Biochemist: The target is small ribosomal subunit protein bS16 from Flavisolibacter.

Target sequence: MPVKIRLQRHGSKKRPFYFIVVADARSPRDGKFIQKLGTYNPLTTPATVQLDRQKSLEWLHKGAQPTDTVRKILSYKGVLFLKHLLRGVSLGLFDEATAMTKFQSWHSEHEAQIRKRQEEAQRERRGRRNPPYQRRERRPAPGAGSEG

Starting antibody Fv, numbered sequentially along each chain: VH: QVQLQQSDAELVKPGASVKISCKASGYTTYFNIIHWVKQKPEQGLEWIGYINLFLGETKYNEKFKGKATLTADKSSSTAYMQLNSLTSEDSAVYFCKMISVRYWGQGTTLTVSS VL: DIVMTQSQKFMSTSLGNRVSVTCKASQNVKNLVAWFQQKPGQSPKTLIYSASNRYSGVPDRFTGSGSGTDFTLTINNVQSEDLAEYFCQQSYGAPLTFGGGTKLEIK

Modelled complex:
Amino acid sequence: MPVKIRLQRHGSKKRPFYFIVVADARSPRDGKFIQKLGTYNPLTTPATVQLDRQKSLEWLHKGAQPTDTVRKILSYKGVLFLKHLLRGVSLGLFDEATAMTKFQSWHSEHEAQIRKRQEEAQRERRGRRNPPYQRRERRPAPGAGSEG
Amino acid sequence: QVQLQQSDAELVKPGASVKISCKASGYTTYFNIIHWVKQKPEQGLEWIGYINLFLGETKYNEKFKGKATLTADKSSSTAYMQLNSLTSEDSAVYFCKMISVRYWGQGTTLTVSS
Amino acid sequence: DIVMTQSQKFMSTSLGNRVSVTCKASQNVKNLVAWFQQKPGQSPKTLIYSASNRYSGVPDRFTGSGSGTDFTLTINNVQSEDLAEYFCQQSYGAPLTFGGGTKLEIK
């Protein structure tokens, strides 16, 4: 049981950036690792995660132990949900077709929520730079917020 | 759309071994689990077991433990079933399938004949 | 092992009619039943998963129903291309098991 999935710090002193790595538990945190699974940038809103879901799932299946922070990242990217769904199929809780449908539904909702949060963060930045005035133009953009 | 392509029919002698392949094309999601099914004329369908193409996880019908060995090559998305110590009772059509895919593999006919 | 029983081995019907193929499990399998269609000399293809969910490309005249132990595949407005053998399968417990099949013929 000597393999961990953990964050390896990179970036500068005031702007941290992380690799998500598989490493021997005895290796130094920021030293040698077996495989890079992705990256984590905590400074964006929402935080940016790039992750190879398939390789992450493979390592979890082999018994790699994620740290608490990596576990949250794996949950956020749906890897733990995939693991749960595969276990449910092998226990007879639902079939493979149902499991696929459940994941596709989660993924669609997850991507929509991320997009919404990104749009909210961008509006807040614009709002702070150019606060709206009480009086507005009478020529609103056609289809603003009313149509797709 | 995923399609399953199986290897060609085999004619073999009793006591031999055979390895049947099943290649998945048109990649699906993380649920690439290949099930193997035996069909003999007039005897219906029997489930042999499954293998996950990417994780290598297997599960077998107890009836086929020792008879069948399931392996996979994830780089080529190909599942394999090896059948050992063949007898005439092993003569059948063998299918691969994915539960999430409508169309089964085309089948591989195995004839064990002296 | 969970036994899946299709009590009718043969069924005859006329074009345009409704026919129901039944399948009974020896124990509760929830809704974890699939239905397959197999024509002579062909591999099977799946029609229904999770008792009632139709695969994409399956005509809507095929309807699955049931839960627990009793399951039914209903074919409305039978067409000539529906002449086939129909099998149920449970995926609730290993080993996964199939019904014995029901051959559908047109009079």

Structural biologist: Every structure and binding effect we discuss is computed rather than measured.

Biochemist: What does the first candidate, VH H35Y, do?

Structural biologist: VH H35, in CDR-H1, hydrogen-bonds to target E96. Tyrosine there is expected to hurt, so the starting design remains the running best. The candidate cannot be placed reliably on the target; perhaps the larger ring has too little room.

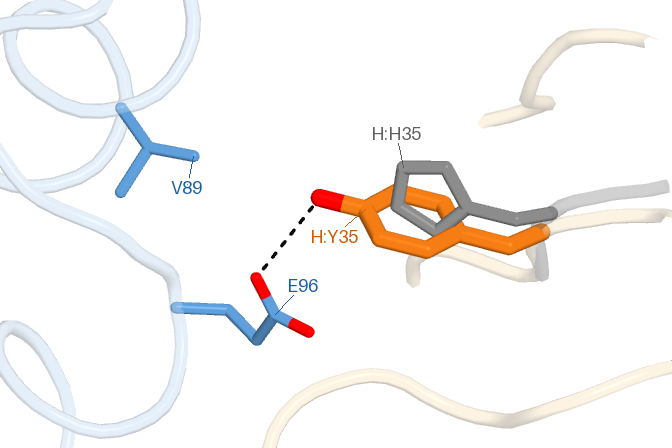
VH H35Y near target V89 and E96, with the old side chain gray, the new one orange and target residues blue. Here and below, any dashes link polar atoms that lie close in one sampled model; the text goes by what most predictions agree on, which may be fewer bonds.

Biochemist: How about VL S50H?

Structural biologist: This CDR-L2 serine hydrogen-bonds to target D95 and T98. The candidate performs about the same in silico, and serine stays. Histidine bonds to target D95 and rests against A97, but the T98 bond goes, as does some packing by VL L32 and Y49. Gains and losses seem to cancel.

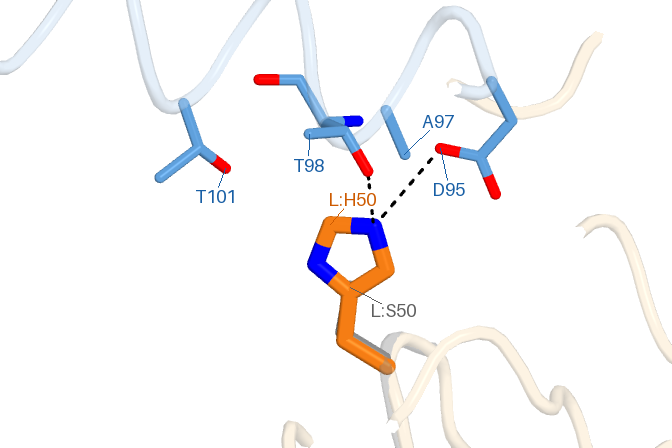
VL S50H near target D95, A97, T98 and T101, with the old binder laid onto the new pose.

Biochemist: And VH I33L?

Structural biologist: VH I33, in CDR-H1, lies against target E96. The modelled interface improves, making this the running best. Leucine keeps that contact, and VH I99 now reaches target A97. Moving the side chain's branch away from the backbone may let the neighboring loops settle more closely.

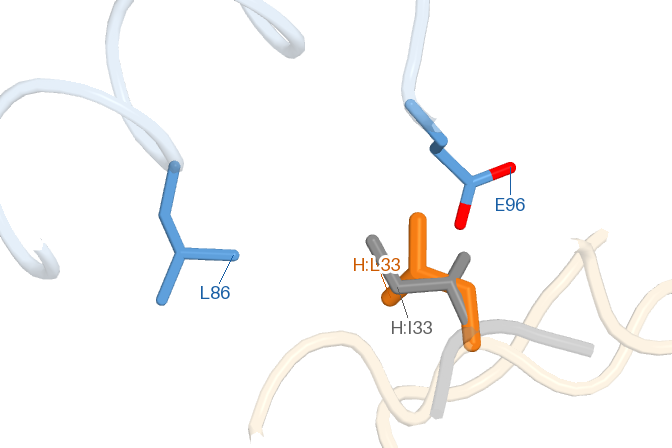
VH I33L beside target L86 and E96.

Biochemist: What happens with VH Y30F + VH N32S?

Structural biologist: Both are in CDR-H1. VH Y30 nestles among target R53, Q54, L82 and F103, while VH N32 only grazes Q54. The pair underperforms badly in silico and is dropped. The binder shifts, with phenylalanine gaining target L57 but losing R53 and F103, and serine just brushing E96. The tyrosine hydroxyl may help position the loop, though either mutation could cause the shift.

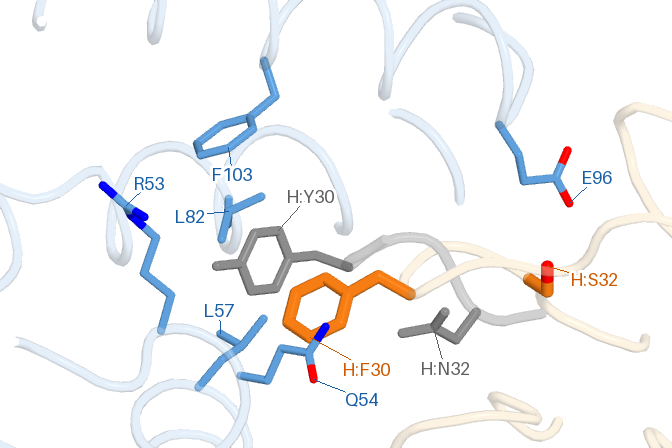
VH Y30F + VH N32S among target R53, Q54, L57, L82, E96 and F103.

Biochemist: What about VH Y30Q + VH F31V?

Structural biologist: Next to that tyrosine, VH F31 covers target L82, L85, L86, A99, M100 and F103. Replacing both rings is expected to hurt greatly, so they stay. No dependable binding arrangement emerges. A polar glutamine and a small valine probably cannot cover this hydrophobic stretch of the target's helices.

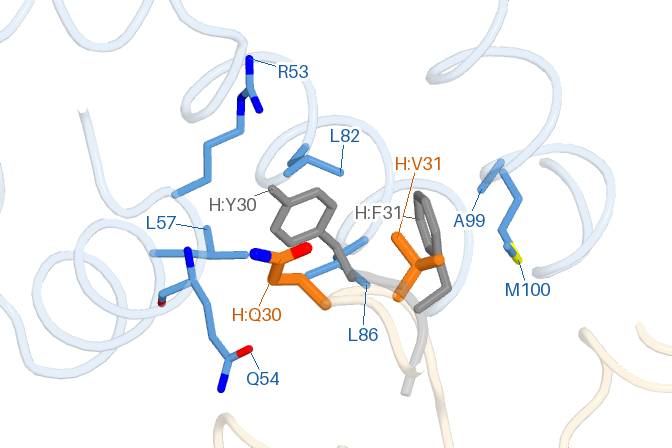
VH Y30Q + VH F31V with target R53, Q54, L82, L86, A99 and M100.

Biochemist: How does VH N32R fare?

Structural biologist: The asparagine makes only glancing contact with target Q54. With arginine the modelled interface deteriorates, leaving the running best unchanged. Arginine also just skims Q54, and VH F31 loses target F103. In this setting, it seems to add bulk and charge without finding a partner.

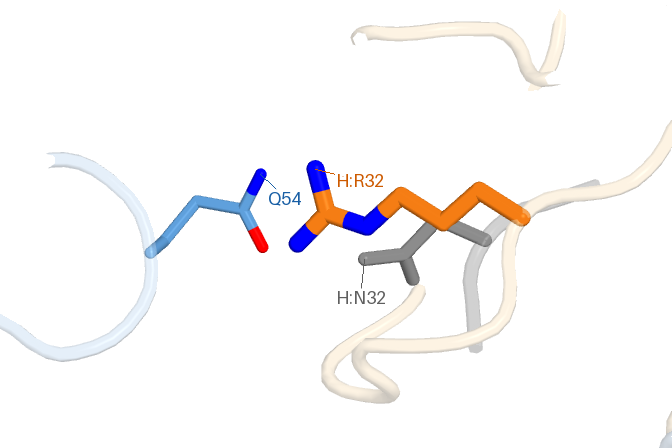
VH N32R beside target Q54.

Biochemist: And VH L33I + VH L55F?

Structural biologist: The first restores isoleucine beside target E96. The second replaces a CDR-H2 leucine touching target L57, E58 and H61. This candidate underperforms severely in silico and is set aside, with no trustworthy placement on the target. The starting design docks with that same isoleucine, so the likely problem is phenylalanine crowding the target helix.

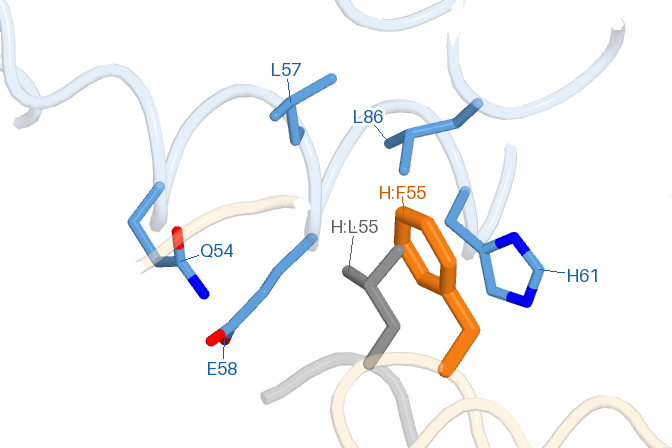
VH L55F among target Q54, L57, E58, H61 and L86.

Biochemist: What do VL S50W + VL S91N do?

Structural biologist: In the running best, VL S50 hydrogen-bonds to target T98, and VL S91, in CDR-L3, scarcely reaches D95. The modelled interface deteriorates sharply, so both serines stay. Tryptophan keeps the bond and spreads over target A97, T98 and T101, while asparagine remains marginal. However, VH I99 and VL Y49 lose target A97, and VL L32 loses D95. The big ring may hold its neighbors away.

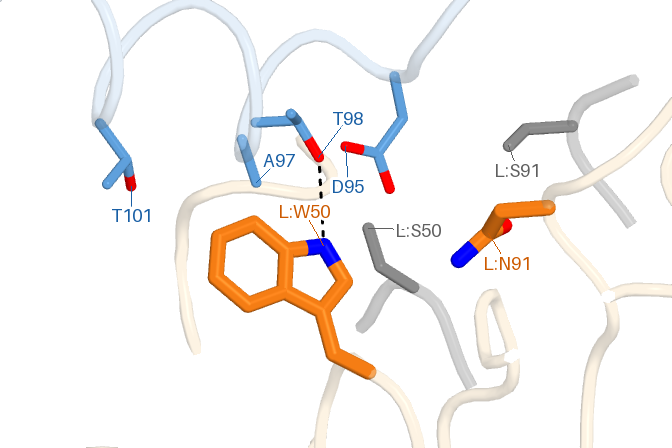
VL S50W + VL S91N near target D95, A97, T98 and T101.

Biochemist: How about VH Y30D + VL Y55S?

Structural biologist: VH Y30 contacts target R53, Q54, L82 and F103, whereas VL Y55, in CDR-L2, has no lasting contact. The pair is expected to hurt substantially and is discarded. Aspartate hydrogen-bonds to target Q54 and still meets L82, but loses R53 and F103; VL S50 also loses its bond to T98. A small charged group likely suits this partly hydrophobic site poorly, though the VL mutation may contribute.

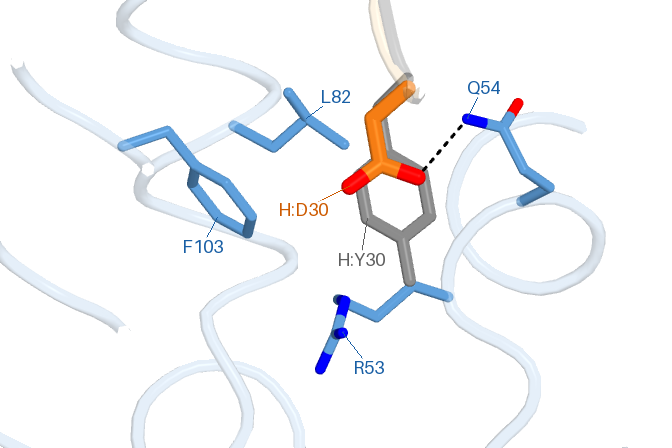
VH Y30D among target R53, Q54, L82 and F103.

Biochemist: And VH Y30W?

Structural biologist: This changes only the tyrosine, with its four target partners. Tryptophan underperforms in silico, so tyrosine remains. The new ring keeps target R53, L82 and F103 but loses Q54, and VH F31 loses F103. Being aromatic is apparently not enough, and the larger ring may disturb its neighbor.

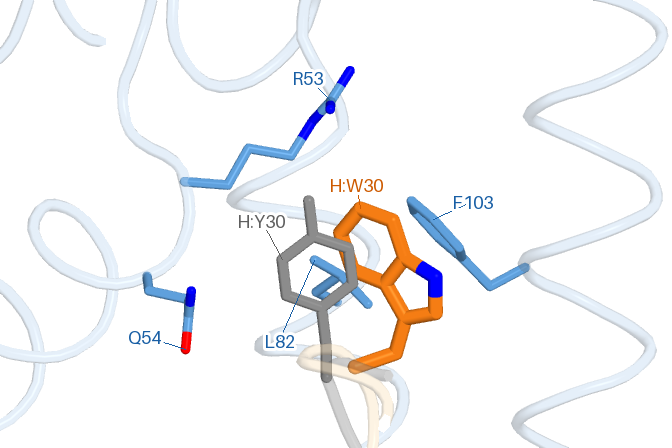
VH Y30W with target R53, Q54, L82 and F103.

Biochemist: What comes of VH L33F + VH E57L?

Structural biologist: VH L33 sits against target E96, and VH E57, in CDR-H2, against H61. The modelled interface deteriorates, and neither mutation is kept. The new leucine still touches target H61, but the binder moves and phenylalanine meets L86, V89 and S90 instead. VH L55, VH I99 and VL L32 each lose a contact, suggesting that the new hydrophobic packing comes at the expense of the wider fit.

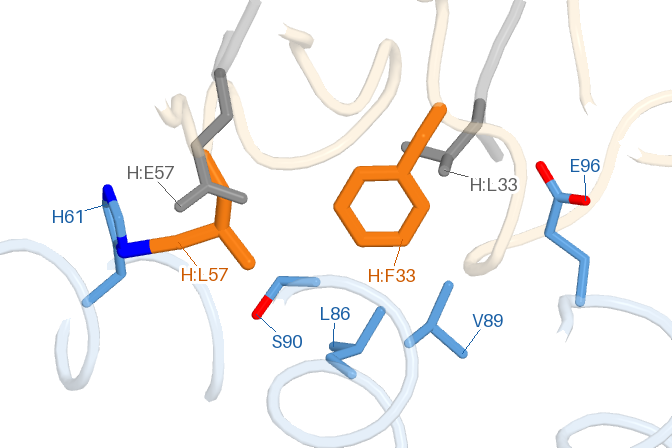
VH L33F + VH E57L near target H61, L86, V89, S90 and E96.

Biochemist: And VH L33E + VH E57S, at the same positions?

Structural biologist: Again the old partners are target E96 and H61. This pair is expected to hurt a great deal, so the running best stands. The docking is too uncertain to read contacts from. Glutamate beside target E96 could bring like charges together, but the serine's share is unknown.

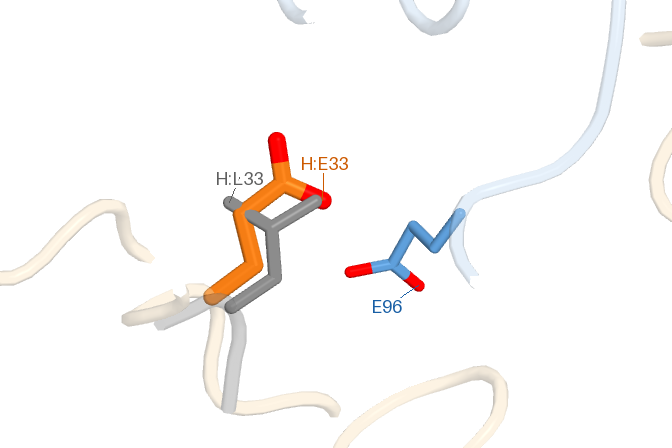
VH L33E near target E96, with the candidate laid onto the earlier design's pose.

Biochemist: What about VH F54L + VL S91T?

Structural biologist: VH F54, in CDR-H2, leans on target Q54, and VL S91 grazes D95. The candidate outperforms the running best in silico and replaces it. Leucine touches both target Q54 and E58, framework residue VH K74 gains packing against E58, and threonine presses against and hydrogen-bonds to D95. These gains apparently outweigh VH F31 losing target L85 and VL S50 losing its T98 bond. Neither mutation can be credited alone.

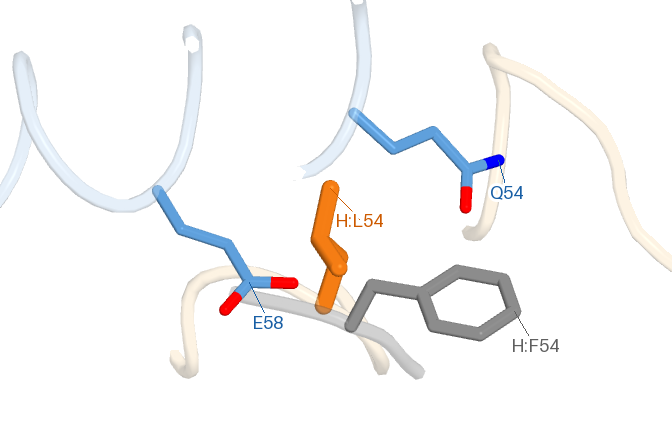
VH F54L beside target Q54 and E58.

Biochemist: How do VH T28H + VH H35N fare?

Structural biologist: In CDR-H1, VH T28 brushes target Q54 and VH H35 hydrogen-bonds to E96. The pair is expected to hurt and is left behind. Neither new residue holds a steady contact, although VH T29, VH F31 and VL L32 gain some packing. Losing the E96 bond is a plausible cause, consistent with VH H35Y.

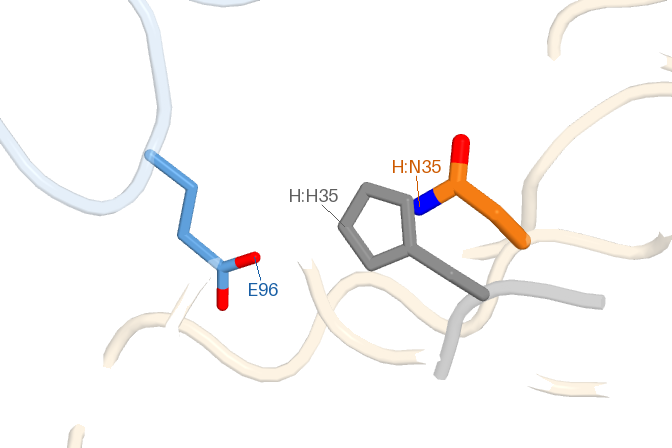
VH H35N near target E96.

Biochemist: And VH N32R + VH V101S?

Structural biologist: VH N32 now lightly touches target Q54 and E96, while VH V101, in CDR-H3, has no persistent contact. The modelled interface improves, and both mutations join the running best. Arginine hydrogen-bonds to target Q54 and makes a backbone hydrogen bond to E96; serine has no steady partner. VH T29 gains target M100, while VH L55 loses E58. Since arginine alone underperforms on the earlier design, its fit probably depends on VH S101, the mutations adopted in between, or both.

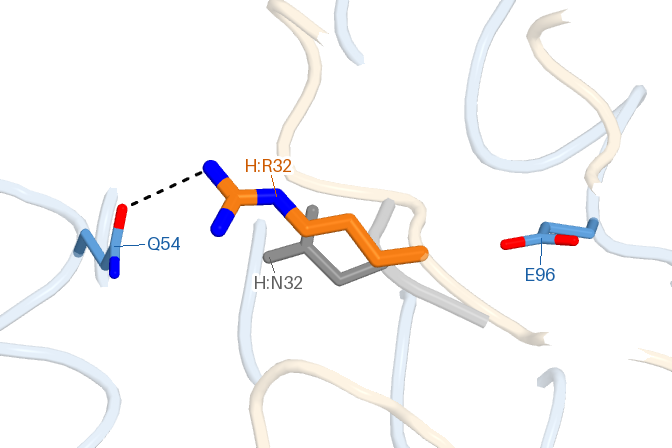
VH N32R with target Q54 and E96.

Biochemist: What do VH T29S + VH E57D do?

Structural biologist: VH T29, in CDR-H1, rests on target M100, and VH E57 on H61. Predicted binding is essentially unchanged, so the running best stays. Aspartate hydrogen-bonds to target H61 and VH F31 regains L85, but serine hardly reaches M100 and VH R32 loses its backbone bond to E96. It looks like an even trade.

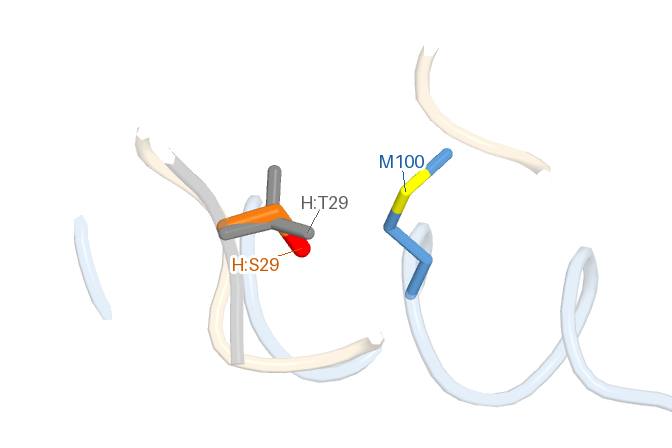
VH T29S beside target M100.

Biochemist: How about VH T29I + VH K59S?

Structural biologist: VH T29 touches target M100, and VH K59, in CDR-H2, hydrogen-bonds to the backbone of target S90. The modelled interface deteriorates markedly, and the pair is rejected. Isoleucine only skims target Q54, and serine loses the S90 bond. VH F31, R32 and L33 each lose an interaction with target E96, although VH H35 regains its bond there and some packing returns elsewhere. Serine is probably too short, and isoleucine may displace CDR-H1, but their effects cannot be separated.

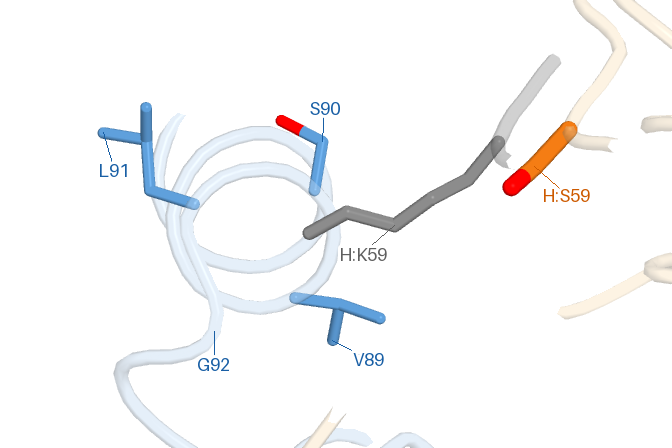
VH K59S near target V89, S90, L91 and G92.

Biochemist: Which design is best overall?

Structural biologist: The one carrying VH N32R + VH I33L + VH F54L + VH V101S + VL S91T. It far outperforms the starting design in silico, and its interface is predicted with confidence.

Its sequence: VH: QVQLQQSDAELVKPGASVKISCKASGYTTYFRLIHWVKQKPEQGLEWIGYINLLLGETKYNEKFKGKATLTADKSSSTAYMQLNSLTSEDSAVYFCKMISSRYWGQGTTLTVSS VL: DIVMTQSQKFMSTSLGNRVSVTCKASQNVKNLVAWFQQKPGQSPKTLIYSASNRYSGVPDRFTGSGSGTDFTLTINNVQSEDLAEYFCQQTYGAPLTFGGGTKLEIK

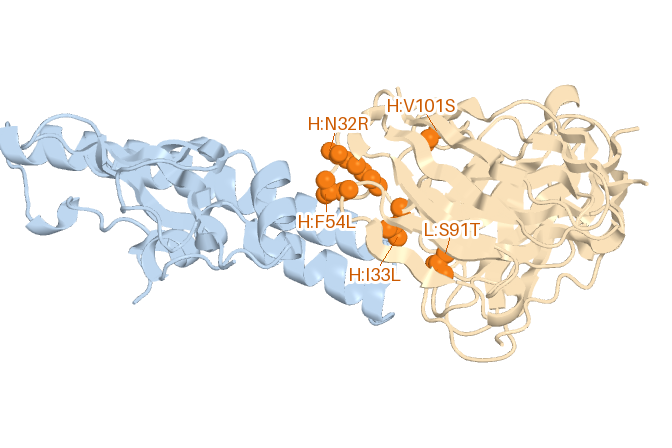
The whole final complex, with the target pale blue, the binder pale orange and side chains that differ from the start as orange spheres.

Biochemist: So what does this target want from a binder?

Structural biologist: The predictions favor an aromatic core in CDR-H1, with tyrosine at VH 30 against target R53, Q54, L82 and F103, and phenylalanine at VH 31 over the hydrophobic patch around L86 and M100. They favor leucine at VH 33, beside target E96, and at VH 55, beside H61. Histidine is preferred at VH 35, though its bond to E96 comes and goes.

Around that core, the best model has polar partners: VH R32 for target Q54, VH K59 for the S90 backbone, VH K74 in a salt bridge with E58, and VL T91 for D95. VH L54 and VL T91 are supported only as a pair, as are VH R32 and VH S101.

The predictions disfavor candidates that strip out the core rings, put an acid at VH 30 or 33, or add larger rings at VH 30, 33, 35 or 55, or tryptophan at VL 50, though much of that evidence comes from paired mutations. Extra contacts at one position are not expected to help if they cost the surrounding loops their fit.